The starting design was an antibody Fv directed at an HTH-type transcriptional repressor KstR2 C-terminal domain-containing protein from Thermobifida, of which the sequence may represent one domain.

Target: MPDRIGDNVEEHLHEVAVDVVVRTLVEPEEVAEHDRRRYRALFHALIEHGQRTGVFASRVSGDLVADFYLGSVRSLGVWCRPEAEDAPASIGQHYARRLLEGLRADAVGAR

Starting design: VH: QVQLQESGPGLVAPSQSLSITCTVSGFSLTSNVVNWVRQPPGKGLEWLGMININGQTNYNSALKSRLSISKDNSKSQVFLKMNSLHTDDTARYYCARLISSSFDYWGQGTTVTVSS VL: DIVLTQSPASLSASVGETVTITCRASGNILDFLAWYQQKQGKSPQLLVYYASNLADGVPSRFSGSGSGTQYSLKINSLQPDDFGSYYCQHGFTLPYTFGGGTKLEIK

A model of the two together, with the target as the first chain:
Amino acid sequence: MPDRIGDNVEEHLHEVAVDVVVRTLVEPEEVAEHDRRRYRALFHALIEHGQRTGVFASRVSGDLVADFYLGSVRSLGVWCRPEAEDAPASIGQHYARRLLEGLRADAVGAR
Amino acid sequence: QVQLQESGPGLVAPSQSLSITCTVSGFSLTSNVVNWVRQPPGKGLEWLGMININGQTNYNSALKSRLSISKDNSKSQVFLKMNSLHTDDTARYYCARLISSSFDYWGQGTTVTVSS
Amino acid sequence: DIVLTQSPASLSASVGETVTITCRASGNILDFLAWYQQKQGKSPQLLVYYASNLADGVPSRFSGSGSGTQYSLKINSLQPDDFGSYYCQHGFTLPYTFGGGTKLEIK
Repeated sequence: MPDRIGDNVEEHLHEVAVDVVVRTLVEPEEVAEHDRRRYRALFHALIEHGQRTGVFASRVSGDLVADFYLGSVRSLGVWCRPEAEDAPASIGQHYARRLLEGLRADAVGAR
Repeated sequence: QVQLQESGPGLVAPSQSLSITCTVSGFSLTSNVVNWVRQPPGKGLEWLGMININGQTNYNSALKSRLSISKDNSKSQVFLKMNSLHTDDTARYYCARLISSSFDYWGQGTTVTVSS
Repeated sequence: DIVLTQSPASLSASVGETVTITCRASGNILDFLAWYQQKQGKSPQLLVYYASNLADGVPSRFSGSGSGTQYSLKINSLQPDDFGSYYCQHGFTLPYTFGGGTKLEIK
């Protein structure tokens, strides 16, 4: 999309959101918990950046969105048993997509 | 193919106002954020402010009372206005595109000299 | 405001040498750090973004590293075209700020 070349915040947040899921599913819980704590500040910073640029809606609290996402990712680590080698990345992409859909500054949209 | 180009007055008297136009091509102002940065002769870089895809602005607080940034999306132009000029405002003024919290494309800059 | 302190302020080196320039932030900037090269009379050019990613077209002899408050730009096998000024910049919070610069001169 040529008109979106100059704004990578969505891609950057997507990559980080996928990575934290993959780490949660493949690393020992002690290591995964450490990684999730490190990622919290980064999620907040990326969400704030997107709100500053106008790519993300300002109607939602960035702290709440980050906490909700990381909480749901932690829950994955408790119950999810991925069978296929590429399943962690696939699950991560699904979670990241939902995050970004919730953050986007919408075009004119119905409720 | 991405380009930014600044156009300004060159020489301006103290206490007057500065107006600079940044004309962009190769990208849309409805999906990209433009920033203003200045560099006094022989000195470093100072961020002035930005205008986002929705037309909202953020300014360097040290200069906020004197700055106004606006844009015309259809003309691919971003405007900087600075009031109450001092000789310390003598600098090369750049517009630059924001990507990943950094500036990937810059204009060539336009020099503004504030002198009586 | 986050202050970026670059060192050294100036550096002399010969073609073929390896040099390292550092940037220290007054608070954690979470890798929201960029490096720019500026040649005399020209606009800055982005070299590195997000601490370690090379911008398009930048030679692989440039590399960025660091985390938290300490960041570095390394230039391997200096070429004649590499002499000029280098600036770091953070994009973590507003205002965005730049380091004071490092002038790299031919010995």

Antibody residues carry the prefix H: (heavy) or L: (light) and are numbered sequentially along each chain; unprefixed residues belong to the target. All structures and binding effects described here are computed estimates that experiments would have to confirm.

The Fv sat across a largely helical surface and its adjoining loops. L:L30, L:F32 and L:F92 covered a nonpolar patch formed by A41, L42, A45 and L46, while L:Y50 lay against H12. H:V33, CDR-H2 and L:L94 gathered around R52, T53 and G54. H:S101 hydrogen-bonded to H49, and H:N32 to the backbone of G6. Each step was compared with the parent, the best design up to that point.

## Step 1: CDR-L2

L:Y50Q ranked higher than the starting design and became the parent. The tyrosine had packed against H12, whereas the glutamine hydrogen-bonded to it. A flexible amide probably suited the polar imidazole better than ring packing alone.

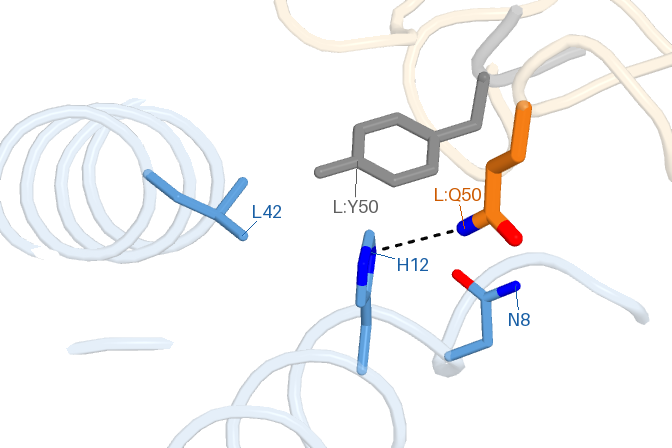
L:Y50Q near N8, H12 and L42, with the old side chain gray, the new one orange and target residues blue. Here and below, any dashes link polar atoms that lie close in one sampled model; the discussion ignores those that don't recur across predictions.

## Step 2: CDR-H1, H3 and L3

H:S31Y+H:S101H+L:L94S was far inferior by the score, with no reliably predicted binding mode. In the parent, H:S31 grazed R4, H:S101 bonded to H49 and L:L94 packed on R52. Crowding at either serine site or reduced packing on R52 could have been responsible.

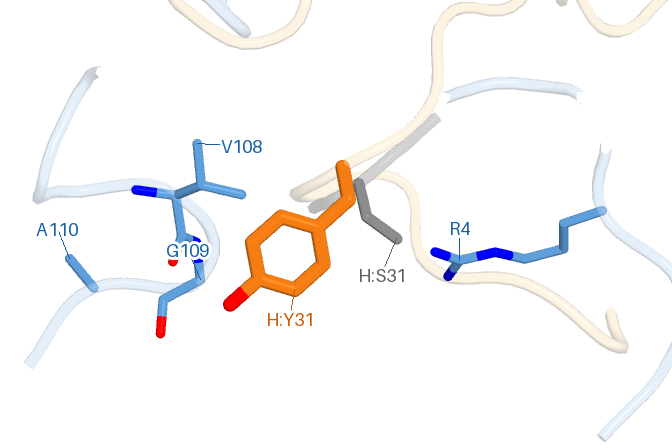
H:S31Y near R4 and V108–A110, overlaid on the parent's pose.

## Step 3: CDR-H1, H3 and light framework

H:F27D+H:Y105H+L:Y49N ranked much lower, and its placement was uncertain. H:F27 and L:Y49 had only brushed P2 and N8, and H:Y105 had no stable contact. These aromatics may have supported the antibody's own loops, since their target contacts explained little.

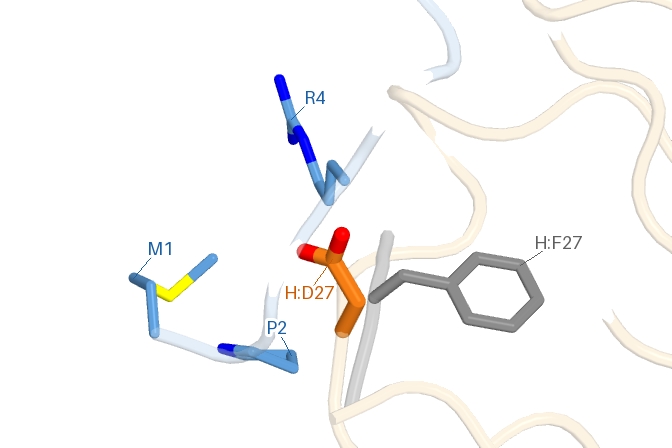
H:F27D near M1, P2 and R4, overlaid on the parent's pose.

## Step 4: CDR-L1

L:F32Y ranked far below the parent and left the docking unresolved. The phenylalanine had rested on L42, A45 and L46. The only addition was a hydroxyl, which likely lacked room or a hydrogen-bond partner on this nonpolar patch.

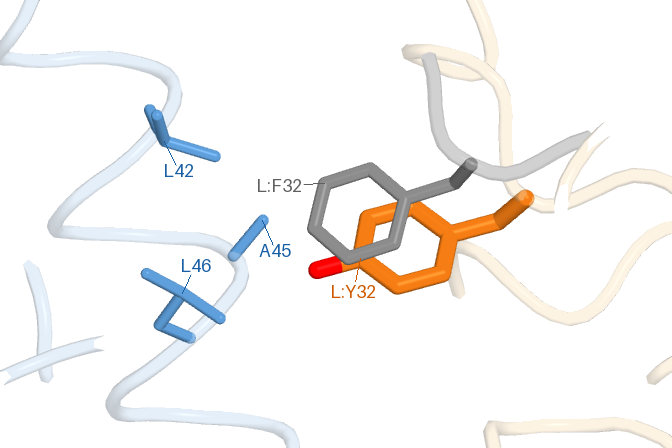
L:F32Y beside L42, A45 and L46.

## Step 5: CDR-H1, H3 and L3

H:F27Y+H:S101Y+L:L94H was markedly inferior by the score and gave no dependable pose. It altered a marginal neighbour of P2, put a ring in place of the serine bonded to H49, and replaced the leucine on R52. As in step 2, the effects at H:101 and L:94 could not be separated.

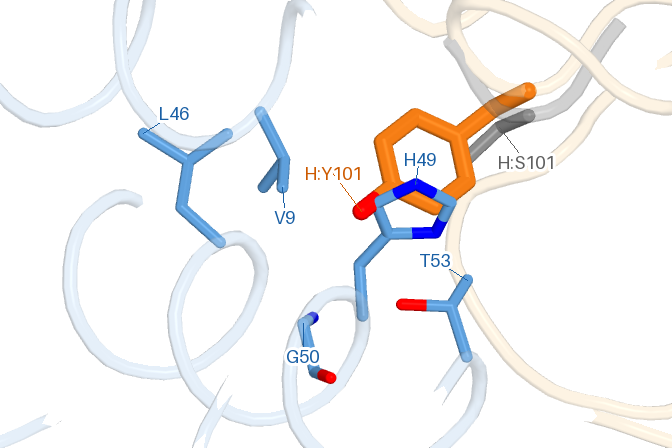
H:S101Y near V9, L46 and H49, overlaid on the parent's pose.

## Step 6: CDR-L3

L:Y96L ranked much lower, with no convincing placement. The tyrosine had made only glancing contact with H49 and R52, too little to explain the drop. This position typically lies where the heavy and light domains meet, so its ring may have helped shape the binding site.

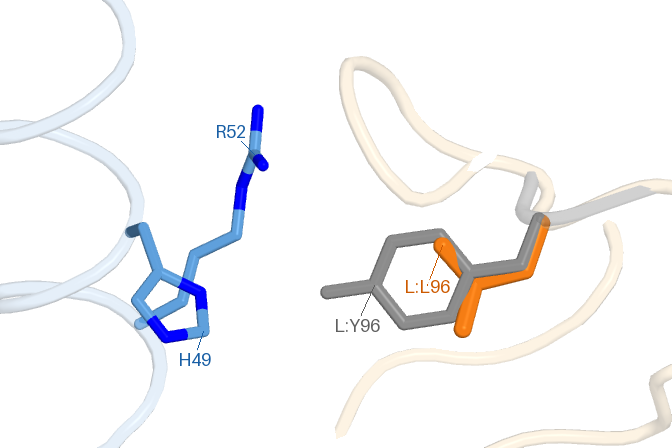
L:Y96L near H49 and R52, overlaid on the parent's pose.

## Step 7: CDR-H3, L1 and L3

H:S100T+L:F32L+L:F92S was superior by the score and was carried forward. H:S100 had hydrogen-bonded to N8; the threonine packed on N8 and bonded to H49 through its backbone, while H:S101 lost its bond to H49. L:L32 retained packing on L42 alone, and L:S92 largely withdrew from A45.

Nearby, H:I99 moved its packing from G6 to N8, L:L30 gained L42, and L:Q50 packed on H12. Smaller light-chain residues may have let the loops settle differently, but no mutation could be credited individually.

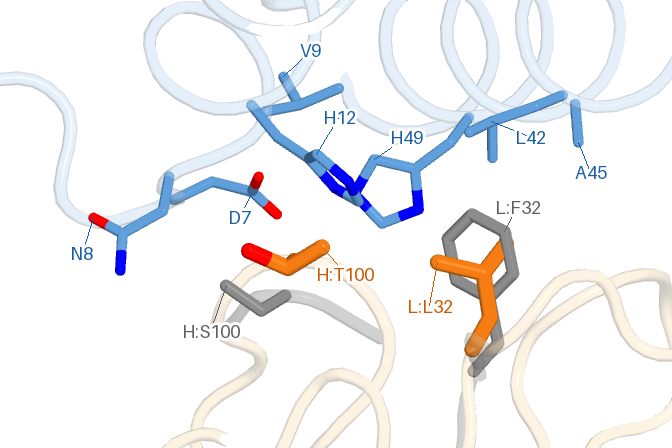
H:S100T and L:F32L among N8, V9, L42 and H49.

## Step 8: CDR-H1, L1 and L3

H:S31G+L:L30I+L:S92G ranked far lower. The isoleucine packed on A41 and L42 as the leucine had, and the glycines stayed peripheral, near I5 and G6 (H:G31) and A45 and R52 (L:G92). The contacts did not account for the loss, although two new glycines could have loosened the loops.

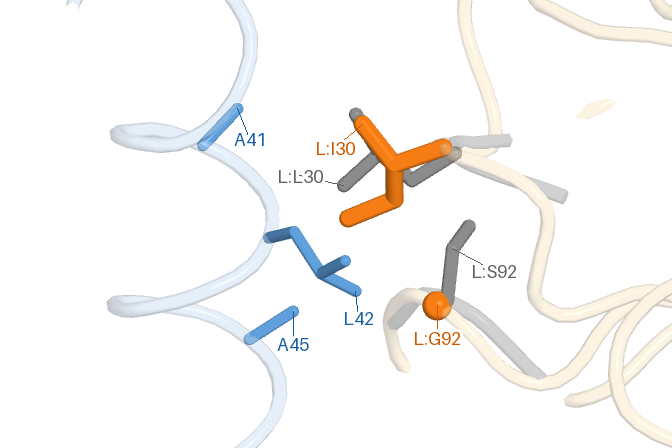
L:L30I and L:S92G near A41, L42 and A45.

## Step 9: CDR-H2, H3 and L1

H:Q56E+H:S102G+L:L30T ranked higher and became the new parent. Neither heavy-chain position held a steady target contact before or after, and L:T30 preserved the packing on A41 and L42. The gains appeared at H:T100, which added hydrogen bonds to D7 and N8 as H:I99 lost its packing on N8. Glycine may have helped CDR-H3 fit against this polar loop, though it was not tested alone.

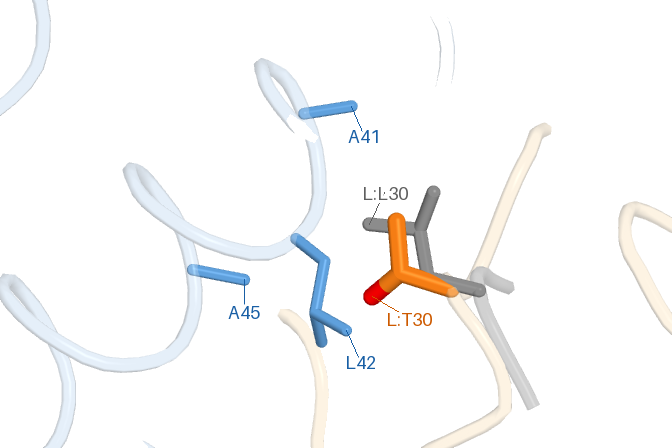
L:L30T beside A41, L42 and A45.

## Step 10: CDR-H2

H:M50E ranked about level with the parent and was not kept. The methionine had packed on R52, but the glutamate formed no lasting contact despite its complementary charge. H:I53 gained packing on V55, perhaps offsetting this loss and that of the backbone bond from H:T100 to H49.

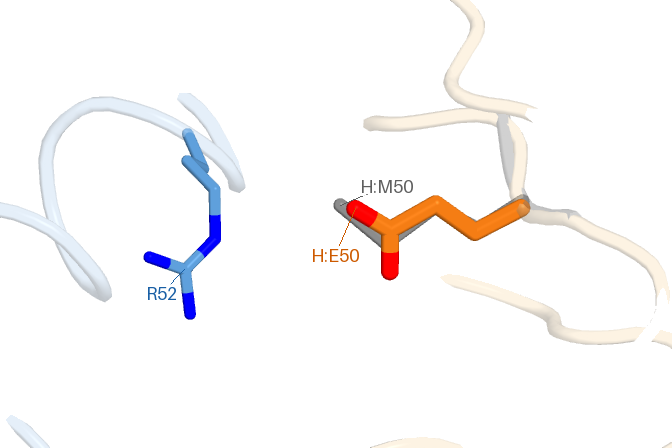
H:M50E near R52.

## Step 11: CDR-H1 and L1

H:S31K+H:N32R+L:L32Y was greatly inferior by the score. H:K31 lost the serine's light contact with I5, and H:R32 only skimmed D7, where the asparagine had also brushed I5 and G6. L:Y32 added A45 to the packing on L42 and L46, but the pose shifted. New contacts arose at V55 and R52, while H:T100 lost its bonds to N8 and V9. The larger side chains may have displaced CDR-H3.

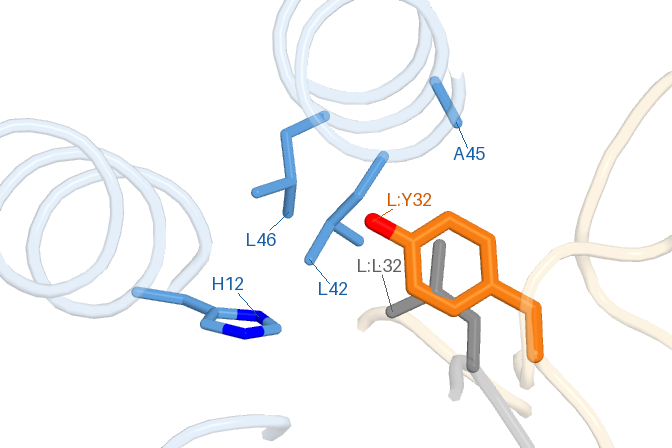
L:L32Y near H12, L42, A45 and L46.

## Step 12: CDR-H1, H2 and L1

H:S28Y+H:N54L+L:L32S ranked much lower and could not be placed reliably. H:S28 had made no steady contact and H:N54 had grazed G54, whereas L:L32 had packed on L42 and L46. A small polar serine facing these leucines was a plausible, though unisolated, cause.

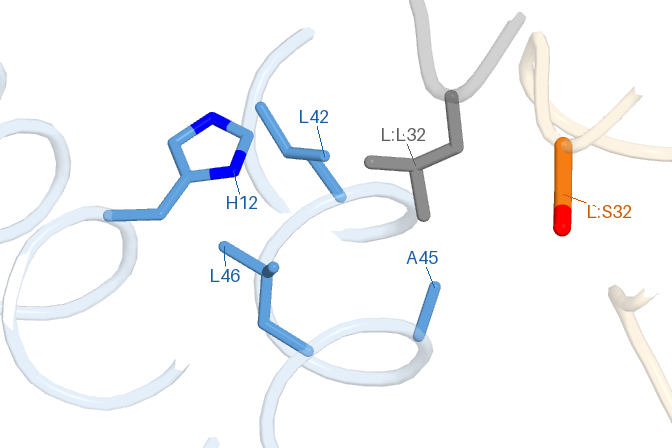
L:L32S near H12, L42, A45 and L46.

## Step 13: CDR-H3, L1 and L3

H:I99T+L:T30H+L:Y96E ranked far beneath the parent. H:T99 no longer brushed N8, L:H30 kept A41 but lost L42, and L:E96 lost the faint contact with R52. H:T100 also gave up bonds to D7, V9 and H49, suggesting that it depended on support from surrounding residues.

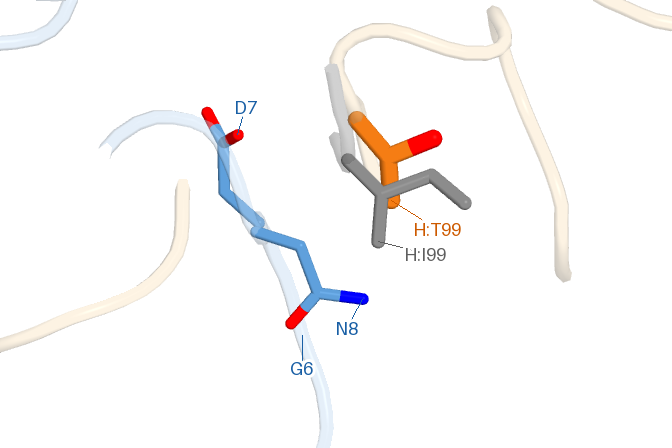
H:I99T near G6, D7 and N8.

## Step 14: CDR-H2

H:I53Y was far inferior by the score, and no trustworthy pose emerged. The isoleucine had packed on G54 while its backbone hydrogen-bonded to that of T53. A long aromatic side chain probably could not preserve this close approach.

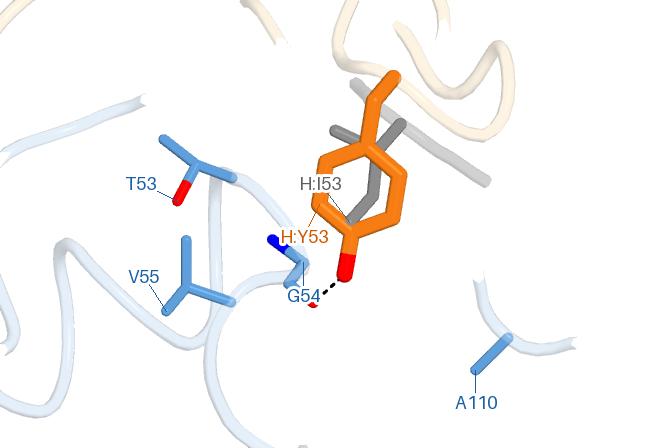
H:I53Y near T53, G54 and V55.

## Step 15: CDR-H2, L3 and light framework

H:I53V+L:Y49N+L:L94K ranked much lower, with an uncertain binding mode. It shortened the side chain on G54, removed a ring near N8, and replaced the leucine on R52 with a like-charged lysine. Repulsion was plausible, but the valine could not be judged separately.

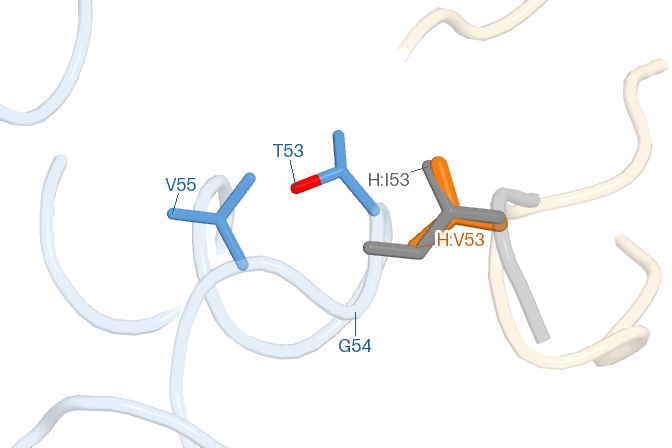
H:I53V near T53, G54 and V55, overlaid on the parent's pose.

## Step 16: CDR-H1, H3 and L3

H:S28N+H:L98F+L:G91K was sharply inferior by the score. H:28 stayed out of contact, H:F98 extended the leucine's packing on H49 to T53, and L:K91 hydrogen-bonded to H49 where glycine had merely bordered R52. However, the pose shifted, breaking the bonds from H:N52 to R52 and from H:T100 to N8. Added central bulk apparently cost more than it gained.

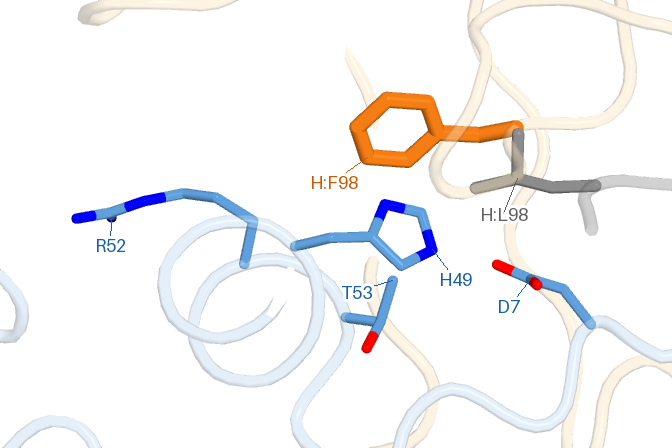
H:L98F among D7, H49, R52 and T53.

## Step 17: CDR-H1 and L3

H:G26P+H:T30S+L:S92R was essentially equivalent by the score, so the parent was retained. Both heavy-chain sites remained out of contact. Unlike the marginal serine, L:R92 packed on A45 and formed a salt bridge with E48, and H:I53 gained V55. L:L32 lost its packing on L42 and L46, which may have cancelled those gains.

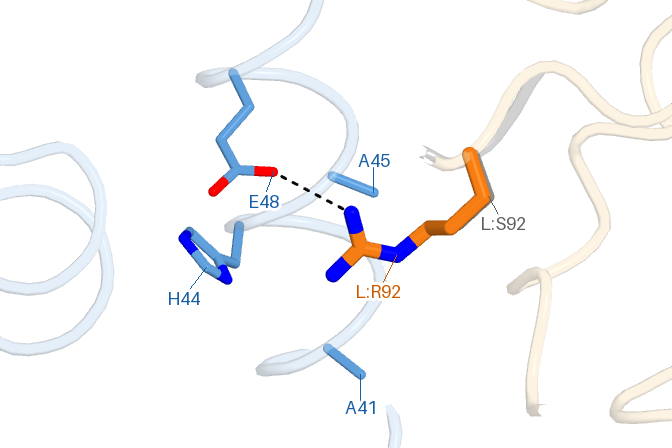
L:S92R near A41, H44, A45 and E48.

## Step 18: CDR-H1

H:G26A left the ranking about unchanged and was not adopted. Neither glycine nor alanine engaged the target, consistent with a position outside the interface.

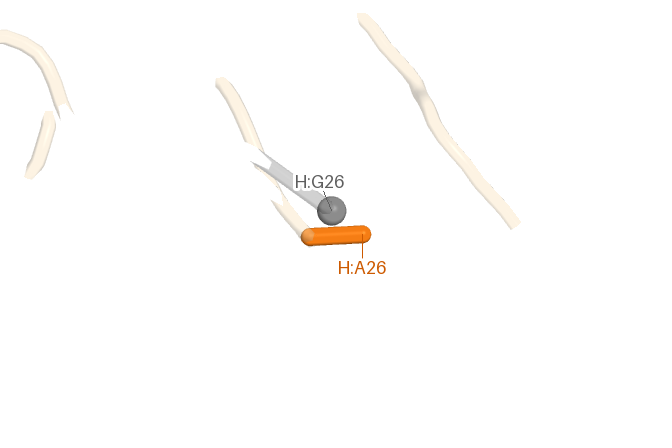
H:G26A, with no target residue close enough to be drawn.

## Final design and target preferences

The best design came from step 9 and carried H:Q56E+H:S100T+H:S102G+L:L30T+L:F32L+L:Y50Q+L:F92S. It ranked far higher than the start, and its interface was predicted with confidence.

Final design: VH: QVQLQESGPGLVAPSQSLSITCTVSGFSLTSNVVNWVRQPPGKGLEWLGMININGETNYNSALKSRLSISKDNSKSQVFLKMNSLHTDDTARYYCARLITSGFDYWGQGTTVTVSS VL: DIVLTQSPASLSASVGETVTITCRASGNITDLLAWYQQKQGKSPQLLVYQASNLADGVPSRFSGSGSGTQYSLKINSLQPDDFGSYYCQHGSTLPYTFGGGTKLEIK

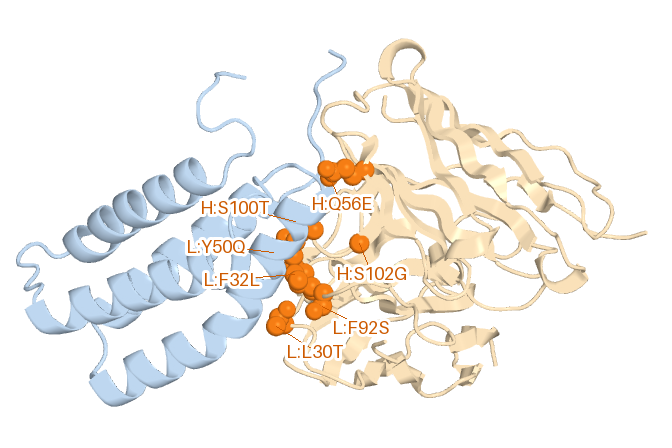
The final complex, with the target pale blue, the binder pale orange and the changed side chains as orange spheres.

The predictions favored small or flexible polar groups around D7, N8, V9 and H12. H:T100 hydrogen-bonded to D7, N8, V9 and H49 through its side chain or backbone, and L:Q50 bonded to N8 while packing on H12. On the nonpolar helical patch, they favored a hydrophobic residue at L:32, finally leucine against L42 and L46, with the compact L:T30 on A41 and L42.

From H49 to G54, the preferred arrangement combined moderate-sized nonpolar side chains with bonds to the target's backbone. H:L98 lay on H49, L:L94 and the more replaceable H:M50 on R52, H:V33 on T53, and H:I53 on G54. H:N52 and H:I53 supplied the bonds to R52 and T53.

The predictions argued against tyrosine at L:32 or H:53 and against replacing L:Y96 with leucine. Less directly, they disfavored polar replacements of L:L94 and extra bulk near H49. New contacts brought no predicted gain when they came at the expense of the H:T100 hydrogen bonds or the L:L32 packing.